# Side-chain replacements in an antibody Fv designed against ribosomal protein uL23

The target was uL23, a protein of the large ribosomal subunit, from Onion yellows phytoplasma. Its site combined a polar, charged helix with neighboring strands and loops that carried several lysines and a small nonpolar patch.

Target sequence: MNKYYDLVKAPIITELTNKLIERQNKYTFKVAKTANKVEIKKALESIFQVKVLSVNTRNVLPQFKRKGKFEGYTSGYKKAICKVAPGQKIEILANE

Starting Fv: VH: EVKLEESGGGLVQPGGSMKLSCAASGFKKRNYIMDWVRQSPEKGLEWVAEILGNEHGYATNYAESVKGRFTISRDDSRSVVYLQMNNLKPEDTGIYYCTGPQDQYWGQGTTLTVSS VL: DIVLTQSPASLAVSLGQRATISCRASESLKDDDIYTLNWFQQKAGQPPKFLIYAGSFRFSGVPARFSGSGSGTDFSLIIHPVEEDDTAVYFCQQDKKEPPTFGGGTKLEIK

The two are predicted to dock like this:
Amino acid sequence: MNKYYDLVKAPIITELTNKLIERQNKYTFKVAKTANKVEIKKALESIFQVKVLSVNTRNVLPQFKRKGKFEGYTSGYKKAICKVAPGQKIEILANE
Amino acid sequence: EVKLEESGGGLVQPGGSMKLSCAASGFKKRNYIMDWVRQSPEKGLEWVAEILGNEHGYATNYAESVKGRFTISRDDSRSVVYLQMNNLKPEDTGIYYCTGPQDQYWGQGTTLTVSS
Amino acid sequence: DIVLTQSPASLAVSLGQRATISCRASESLKDDDIYTLNWFQQKAGQPPKFLIYAGSFRFSGVPARFSGSGSGTDFSLIIHPVEEDDTAVYFCQQDKKEPPTFGGGTKLEIK
Repeated sequence: MNKYYDLVKAPIITELTNKLIERQNKYTFKVAKTANKVEIKKALESIFQVKVLSVNTRNVLPQFKRKGKFEGYTSGYKKAICKVAPGQKIEILANE
Repeated sequence: EVKLEESGGGLVQPGGSMKLSCAASGFKKRNYIMDWVRQSPEKGLEWVAEILGNEHGYATNYAESVKGRFTISRDDSRSVVYLQMNNLKPEDTGIYYCTGPQDQYWGQGTTLTVSS
Repeated sequence: DIVLTQSPASLAVSLGQRATISCRASESLKDDDIYTLNWFQQKAGQPPKFLIYAGSFRFSGVPARFSGSGSGTDFSLIIHPVEEDDTAVYFCQQDKKEPPTFGGGTKLEIK
């Protein structure tokens, strides 16, 4: 079992997260709800071979949604905002 | 590799105008946020202006000392960033650098001298 | 904007001695678990180059004789032992809040 990919699920890519990359070298990921900052730091450093300076986590609560005639709540998730050492990058998108 | 090269500097009288260019190459994306930073003996390094990429609507921001006089723009098809400077003052004298994300990439600079 | 005040404005140090350059911020530079204070070296005729990041970490390729320390609002760059190649102007920079701002610089001369 590859435990690091069980912790770090997917990058979160929006206009705001792209600005964080360009301005502050901060990358945003969807992570396992049970993951703590130390585990996330270790996982990112192992997966991407970069130095992670800090990790800030935030729980994203379930949201009520209506889609056509169906109603329900989205699954909540945890996101992590991770500052990477200057001069190092995490390759989020292959095409530019 | 990322390469930035400024041009367009020179001698100009107070009240005059000048346009600087920054040729950018080697970025994996064409639409990075780009900045102008200037350097003078009196004030050191000062951020001047930023221009965001296409996904941010090419939004611009300026230092208060240049607001209303300077205009930053970009042409992504040519990979060039511009700084149009109007109503120049002696305190605008300095070396102008364009910079890439997190100030990791700096050009060699182009010198502007505003002198009567 | 966060104001950074460097001292001294210039410093002359004999070869092999210790040089200490101070940077004081108008507000705390703590960002979560680190201090977002960087140091740059600028040699004559060149743009600034990264030297120290996050208060105390050396950028890739920077010799061990460069070190950074400090916390909160008070930071120092220490060069020991000073070598001839260290003749340059040194700037601190904060990247906690946009826009990044710079200290006024400290000129280091040997002798």

H: and L: mark the binder's heavy and light chains, and residues without a prefix belong to the target. Numbering is sequential along each chain and follows no antibody scheme. Nothing was measured: all structures and effects on binding were a model's predictions. Each variant was built on, and compared with, the best design so far, called the parent.

## H:Lys29Ala and L:Tyr53Ile

H:Lys29Ala with L:Tyr53Ile was computed to be unfavorable. In the parent, H:Lys29 in CDR-H1 lay against Glu96, and the framework residue L:Tyr53 covered Leu53, Ala85 and Pro86. Isoleucine may have covered this nonpolar patch less well than a broad ring, but the variant could not be placed reliably, and neither replacement was isolated.

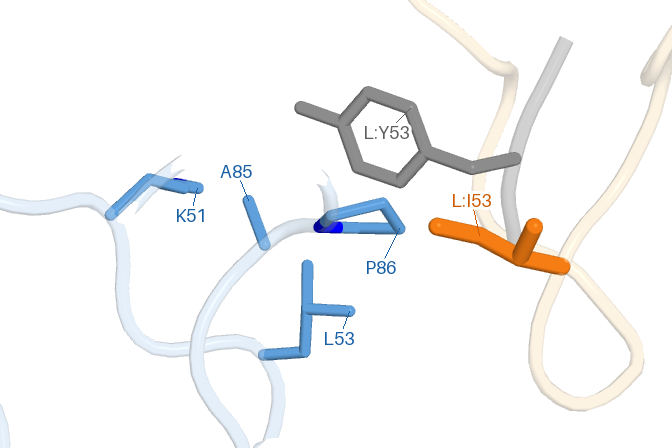
L:Tyr53Ile near Leu53, Ala85 and Pro86, with the old side chain gray, the new one orange and target residues blue. Each close-up shows one of several predicted models, with close polar atoms joined by dashes; the description keeps to bonds found in a majority of the models.

## H:Asp35Phe and H:Leu52Val

Pairing H:Asp35Phe with H:Leu52Val was also computed to be unfavorable. H:Asp35 in CDR-H1 had formed a salt bridge with Arg23, while H:Leu52 in CDR-H2 touched Lys19. No dependable binding geometry emerged. A bulky ring in place of an acid, or valine's shorter reach, could have spoiled the fit against the helix.

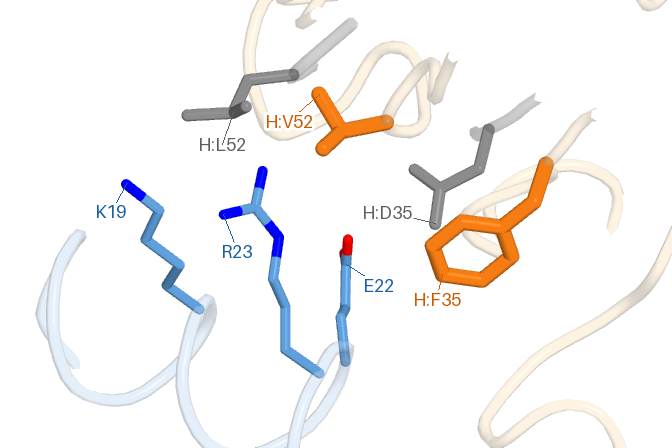
H:Leu52Val and H:Asp35Phe beside Lys19, Glu22 and Arg23.

## H:His56Asn and L:Phe57His

H:His56Asn and L:Phe57His were together computed to be favorable and were carried forward. In CDR-H2, H:His56 had rested against Glu15 and Lys19; asparagine lay against Asn18 and Lys19 and hydrogen-bonded to Glu22 and the Asn18 backbone. In CDR-L2, histidine turned a packing contact with Lys51 into a hydrogen bond.

Nearby, H:Leu52 now met Glu22 and Arg23, and the H:Gly53 backbone bonded to Glu22, while the H:Asp35 salt bridge and some CDR-H1 packing disappeared. Better polar pairing plausibly explained the gain, although neither replacement could be credited alone.

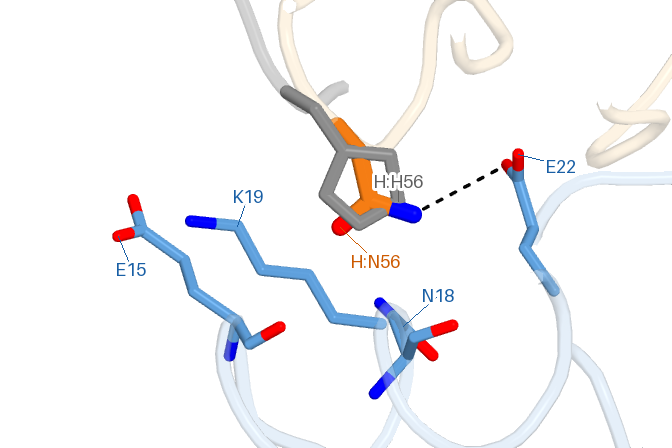
H:His56Asn among Glu15, Asn18, Lys19 and Glu22, with the old binder superposed on the new pose.

## L:Ala54Ser

L:Ala54Ser was computed to be unfavorable. This CDR-L2 alanine only grazed Leu53, yet the serine variant had no trustworthy placement. So marginal a contact did not explain the result, though a hydroxyl may have been poorly accommodated beside the nonpolar patch.

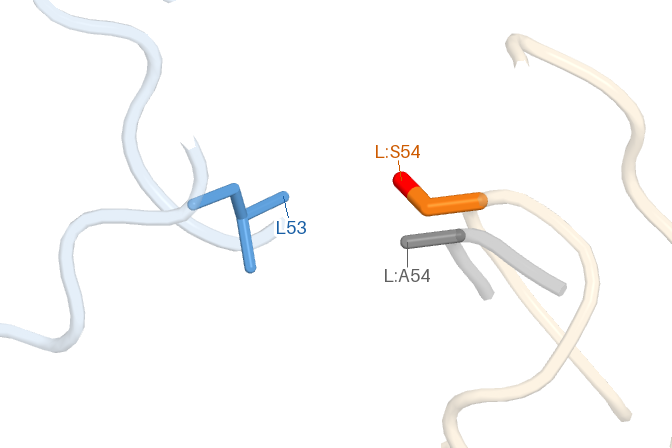
L:Ala54Ser next to Leu53.

## H:Lys28Arg and H:Leu52Asp

The combination of H:Lys28Arg and H:Leu52Asp was computed to be strongly unfavorable. H:Lys28 in CDR-H1 had merely brushed Lys89, Glu91 and Glu96, whereas H:Leu52 sat against Glu22 and Arg23. Aspartate might have both removed packing surface and repelled Glu22, but no reliable complex was available to support this, and the arginine could have contributed.

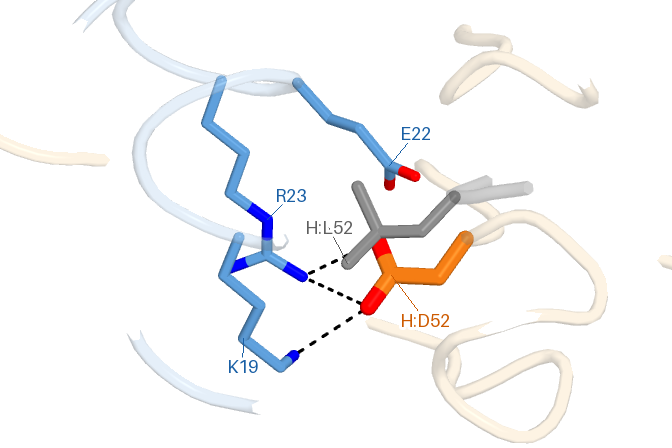
H:Leu52Asp near Lys19, Glu22 and Arg23.

## H:Pro101Asp

H:Pro101Asp was computed to be favorable and entered the parent. The CDR-H3 proline had no persistent target contact in the preceding parent, while aspartate formed a salt bridge with Lys89. Its neighbor H:Gln102 gained hydrogen bonds to the Ile21 and Glu22 backbone and packing against Arg23. The benefit probably came from complementing the lysine's charge, perhaps helped by freeing the loop from proline's constraint.

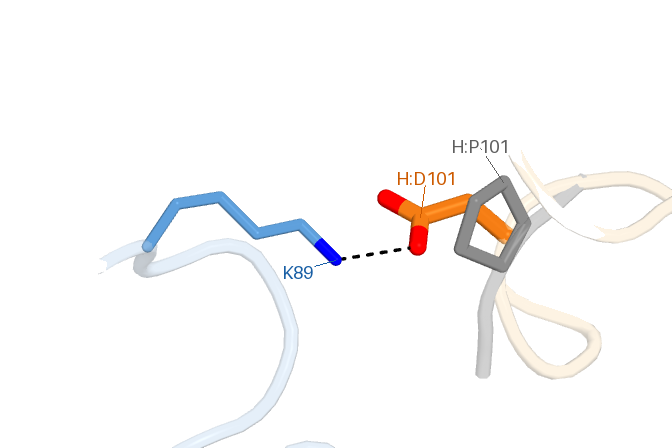
H:Pro101Asp with Lys89.

## H:Arg30Ala

H:Arg30Ala was computed to be about neutral and was not retained. Neither side chain engaged the target steadily from this CDR-H1 position, consistent with a dispensable arginine.

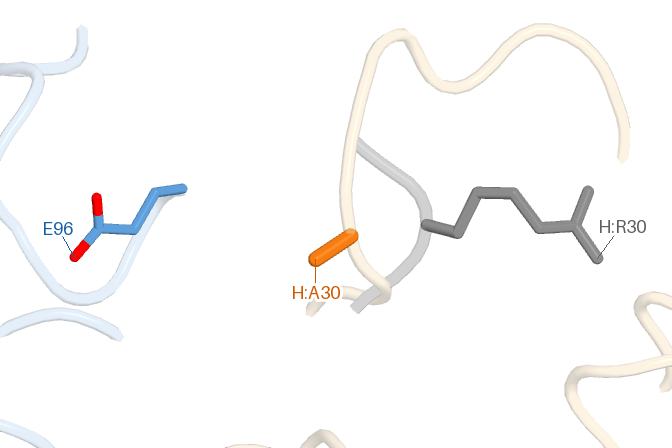
H:Arg30Ala shown with Glu96.

## H:Lys29Arg, H:Glu50Leu, H:Glu55Gln and L:Asp32Glu

These four replacements were jointly computed to be unfavorable. H:Arg29 stayed against Glu96 but lacked the lysine's salt bridge to Glu91. In CDR-H2, H:Leu50 only skimmed Arg23, with which the glutamate had paired. H:Gln55 remained peripheral, and L:Glu32 in CDR-L1 kept the contact with target Asn56. The lost charge pairs were the likeliest cause.

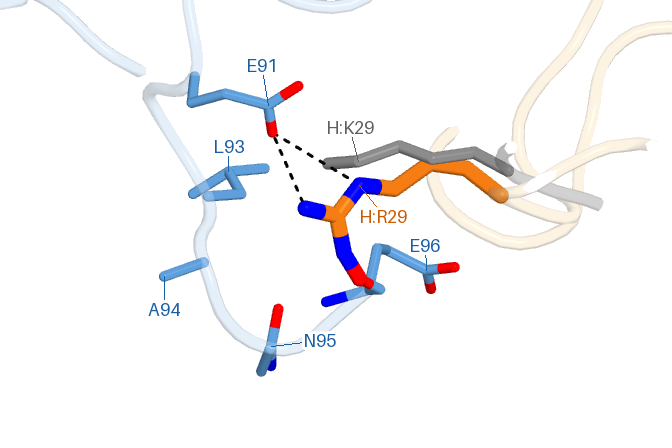
H:Lys29Arg near Glu91 and the stretch from Leu93 to Glu96.

## H:Gly53Ser, H:Glu55Thr, H:Gln104Ile and L:Thr36Asn

This variant was computed to be favorable and became the parent. In CDR-H2, H:Ser53 kept glycine's backbone hydrogen bond to Glu22 and added one from its hydroxyl. H:Thr55 settled against Asn18, which the glutamate had scarcely reached. In CDR-H3, H:Ile104 gave up a hydrogen bond to the Gly87 backbone but stayed on Pro86. L:Asn36 in CDR-L1 lightly touched Lys83, where threonine had made no lasting contact.

H:Gln102 also gained packing with Gln24, and L:Phe50 with Pro86. An added donor and less negative charge near Glu22 may have helped, but individual contributions were unresolved.

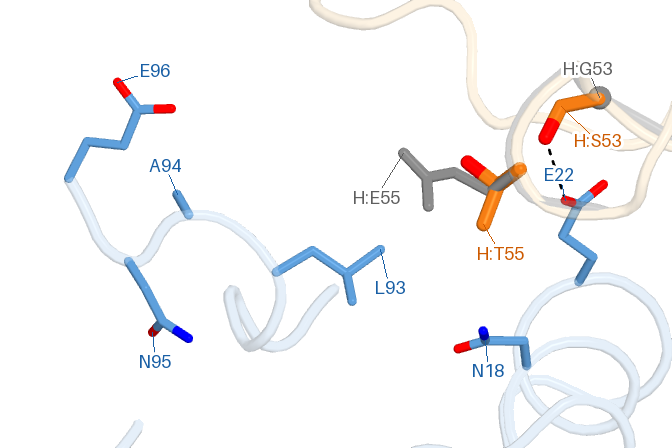
H:Glu55Thr and H:Gly53Ser with Asn18, Glu22 and Leu93 through Glu96.

## H:Lys29Phe and H:Gly57Asn

H:Lys29Phe with H:Gly57Asn was computed to be roughly neutral, so the parent stood. Neither new side chain held a target contact, nor had H:Gly57 in CDR-H2. The Glu91 salt bridge and the bond from H:Gln102 to Ile21 were lost, suggesting that neither was essential.

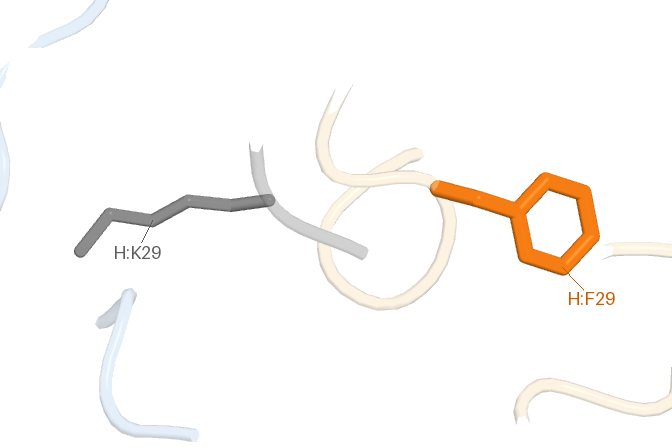
H:Lys29Phe with the old binder superposed on the new pose and no target residue close enough to draw.

## H:Leu52Ile, H:Thr55Asp, L:Asp31Glu and L:Tyr53Arg

Together, these replacements were computed to be strongly unfavorable. In the parent, H:Leu52 and H:Thr55 lay along the helix, L:Asp31 in CDR-L1 paired with Lys26, and L:Tyr53 covered the nonpolar patch. The variant's position on the target was uncertain. Arginine over a patch flanked by lysines, an acid restored near Glu22 and altered branching at H:52 were all plausible liabilities.

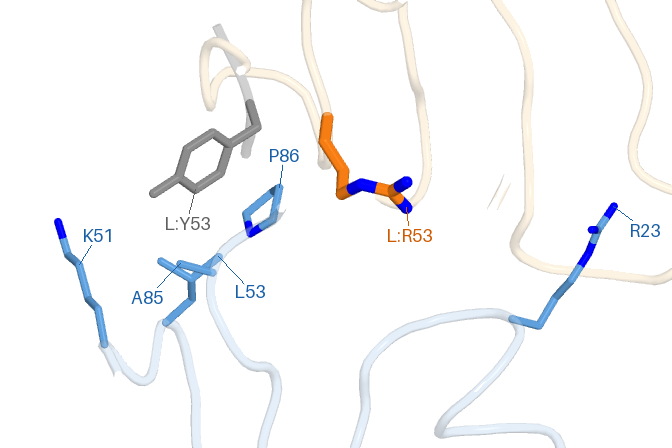
L:Tyr53Arg with Arg23, Lys51, Leu53, Ala85 and Pro86.

## H:Lys29Ser, H:Asp101Arg, H:Ile104Leu and L:Asp32Leu

This set was computed to be unfavorable. H:Ser29 lost the Glu91 salt bridge, and H:Arg101 traded the Lys89 salt bridge for a hydrogen bond to the Gly87 backbone. H:Gln102 gained Asn25 but let go of Ile21, Arg23 and Gln24. H:Leu104 remained on Pro86.

L:Leu32 kept target Asn56 and added packing against Lys26 and a backbone hydrogen bond to Ser54, while L:Asp33 paired with Lys37. These gains evidently did not compensate. Because losing the Glu91 bridge had been tolerated before, charge reversal at H:101 was the more likely cause.

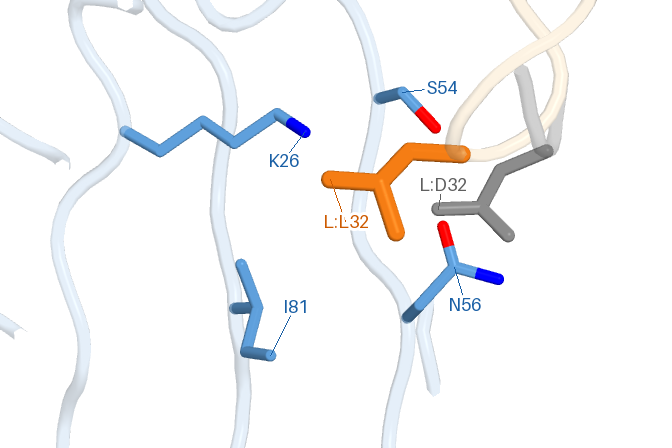
L:Asp32Leu among target Lys26, Ser54, Asn56 and Ile81.

## H:Ile33Leu, H:Gly57Asn, L:Asp31Glu and L:Phe59Met

The computed effect of these replacements was about neutral, and none was kept. H:Leu33 in CDR-H1 reached Arg23 as well as Glu22, and H:Asn57 stayed unengaged. L:Glu31 preserved the Lys26 salt bridge, and L:Met59 in CDR-L2 preserved packing with Pro86. L:Asn36 gained a hydrogen bond to Lys83 as L:Phe50 left Pro86. Similar chemistry apparently sufficed, making L:Asp31Glu an unlikely sole cause of the earlier large setback.

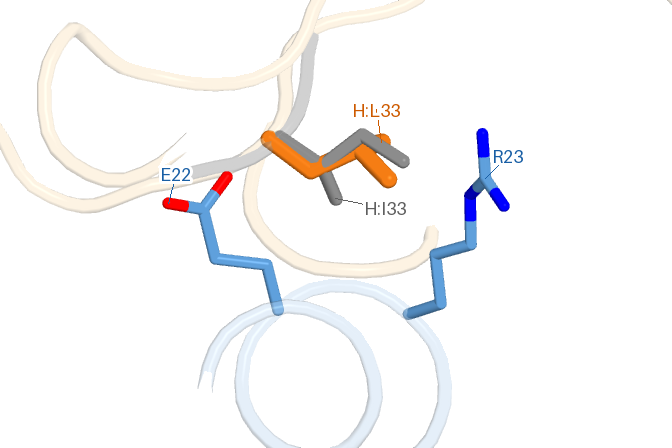
H:Ile33Leu beside Glu22 and Arg23.

## H:Asn31Lys

H:Asn31Lys was computed to be essentially neutral and was set aside. This CDR-H1 position exchanged a glancing contact with Glu22 for one with Asn95, and the new charge found no salt bridge. H:Ile33 lost its Glu22 packing and H:Gln102 its Ile21 bond, without evident cost.

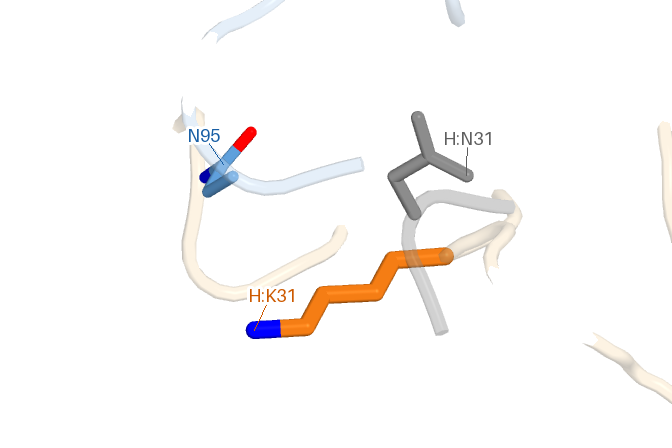
H:Asn31Lys near Asn95.

## H:Tyr32Glu, H:Leu52Glu, H:Gln102His and L:Tyr53Ile

This combination was computed to be strongly unfavorable. It replaced the CDR-H1 ring lying against Lys89, the leucine on Glu22 and Arg23, the glutamine bonded to the helix backbone, and the tyrosine over the nonpolar patch. No credible complex resulted, possibly because several parts of the interface were disturbed at once.

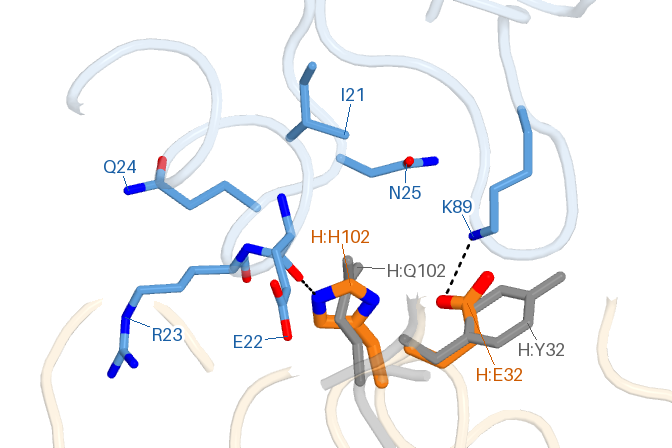
H:Gln102His and H:Tyr32Glu with Ile21 through Asn25 and Lys89.

## L:Ile34Val

L:Ile34Val was computed to be about neutral, leaving the parent unchanged. Both side chains at this CDR-L1 position rested against Leu53 and Lys83, so isoleucine's extra carbon seemed to add little.

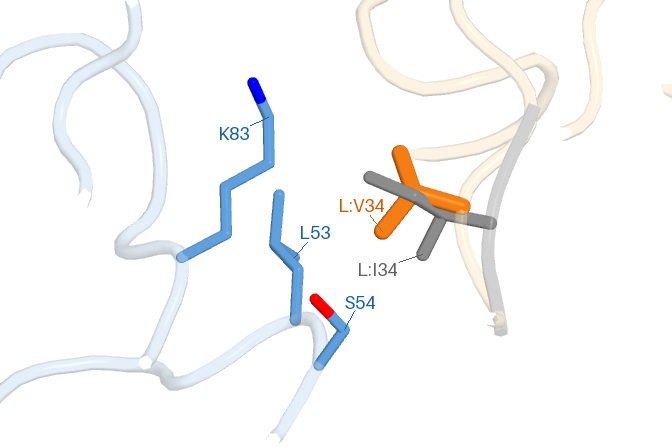
L:Ile34Val beside Leu53, Ser54 and Lys83.

## L:Glu98Asp and L:Pro100Ile

In CDR-L3, L:Glu98Asp with L:Pro100Ile was computed to be near neutral and was not adopted. The shorter acid still paired with Arg23, suggesting that charge mattered more than length. Neither residue at L:100 held a stable target contact.

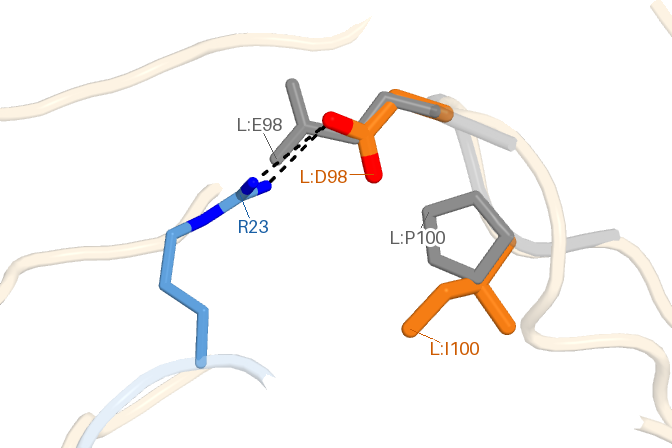
L:Glu98Asp and L:Pro100Ile with Arg23.

## H:Ile33Leu and L:Ile34Val

Combining H:Ile33Leu and L:Ile34Val was computed to make little difference, and the parent was retained. H:Leu33 added Arg23 packing and a backbone hydrogen bond to Glu22, while L:Val34 kept Leu53 and Lys83. Here, additional contacts did not translate into better predicted binding.

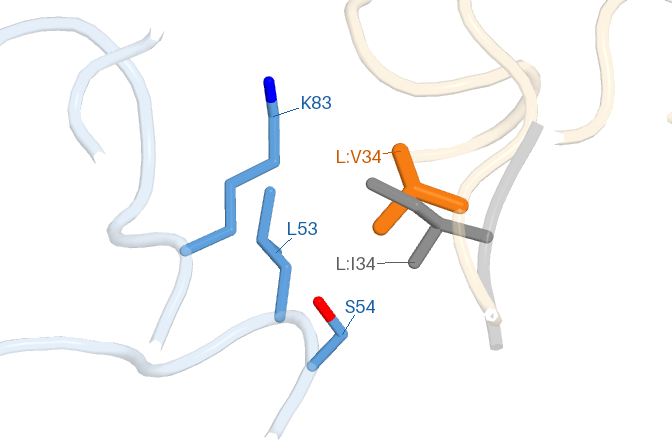
L:Ile34Val in this variant, with Leu53, Ser54 and Lys83.

## The final design and the target's preferences

The best design carried H:Gly53Ser, H:Glu55Thr, H:His56Asn, H:Pro101Asp, H:Gln104Ile, L:Thr36Asn and L:Phe57His. It was computed to be far more favorable than the start, with a confidently modelled interface.

Final Fv: VH: EVKLEESGGGLVQPGGSMKLSCAASGFKKRNYIMDWVRQSPEKGLEWVAEILSNTNGYATNYAESVKGRFTISRDDSRSVVYLQMNNLKPEDTGIYYCTGDQDIYWGQGTTLTVSS VL: DIVLTQSPASLAVSLGQRATISCRASESLKDDDIYNLNWFQQKAGQPPKFLIYAGSHRFSGVPARFSGSGSGTDFSLIIHPVEEDDTAVYFCQQDKKEPPTFGGGTKLEIK

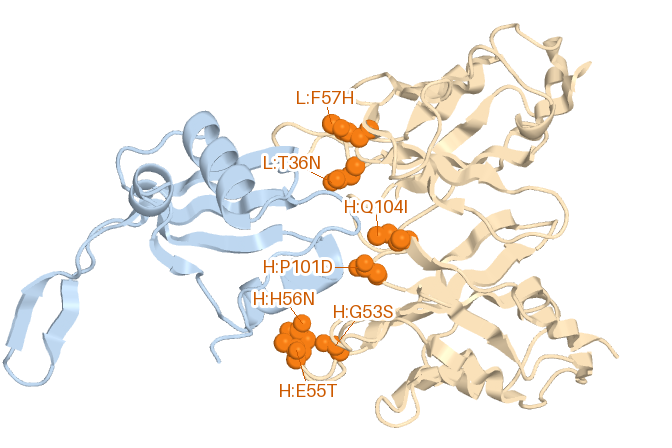
The final complex, with the target pale blue, the binder pale orange and side chains differing from the start as orange spheres.

Along the target helix, the predictions favored small, uncharged polar side chains at H:53, H:55 and H:56 around Asn18 and Glu22, alongside H:Leu52 for packing and H:Gln102 for bonds to the backbone. They favored acids facing basic residues, most clearly H:Asp101 at Lys89, but also H:Glu50 and L:Glu98 at Arg23 and L:Asp31 at Lys26. Either acid served at the two light-chain positions. The patch of Leu53, Ala85 and Pro86 was covered by aromatic or aliphatic residues at L:34, L:50, L:53, L:59 and H:104, with L:His57 bonding to Lys51 at its edge.

The predictions argued against serine at L:54 and, less directly, against removing the acids at H:50 or H:101 or introducing acids at H:52 or H:55. Every variant that replaced H:Leu52 or L:Tyr53 lost a reliable pose. Although those replacements always came with others, the predictions favored keeping both residues.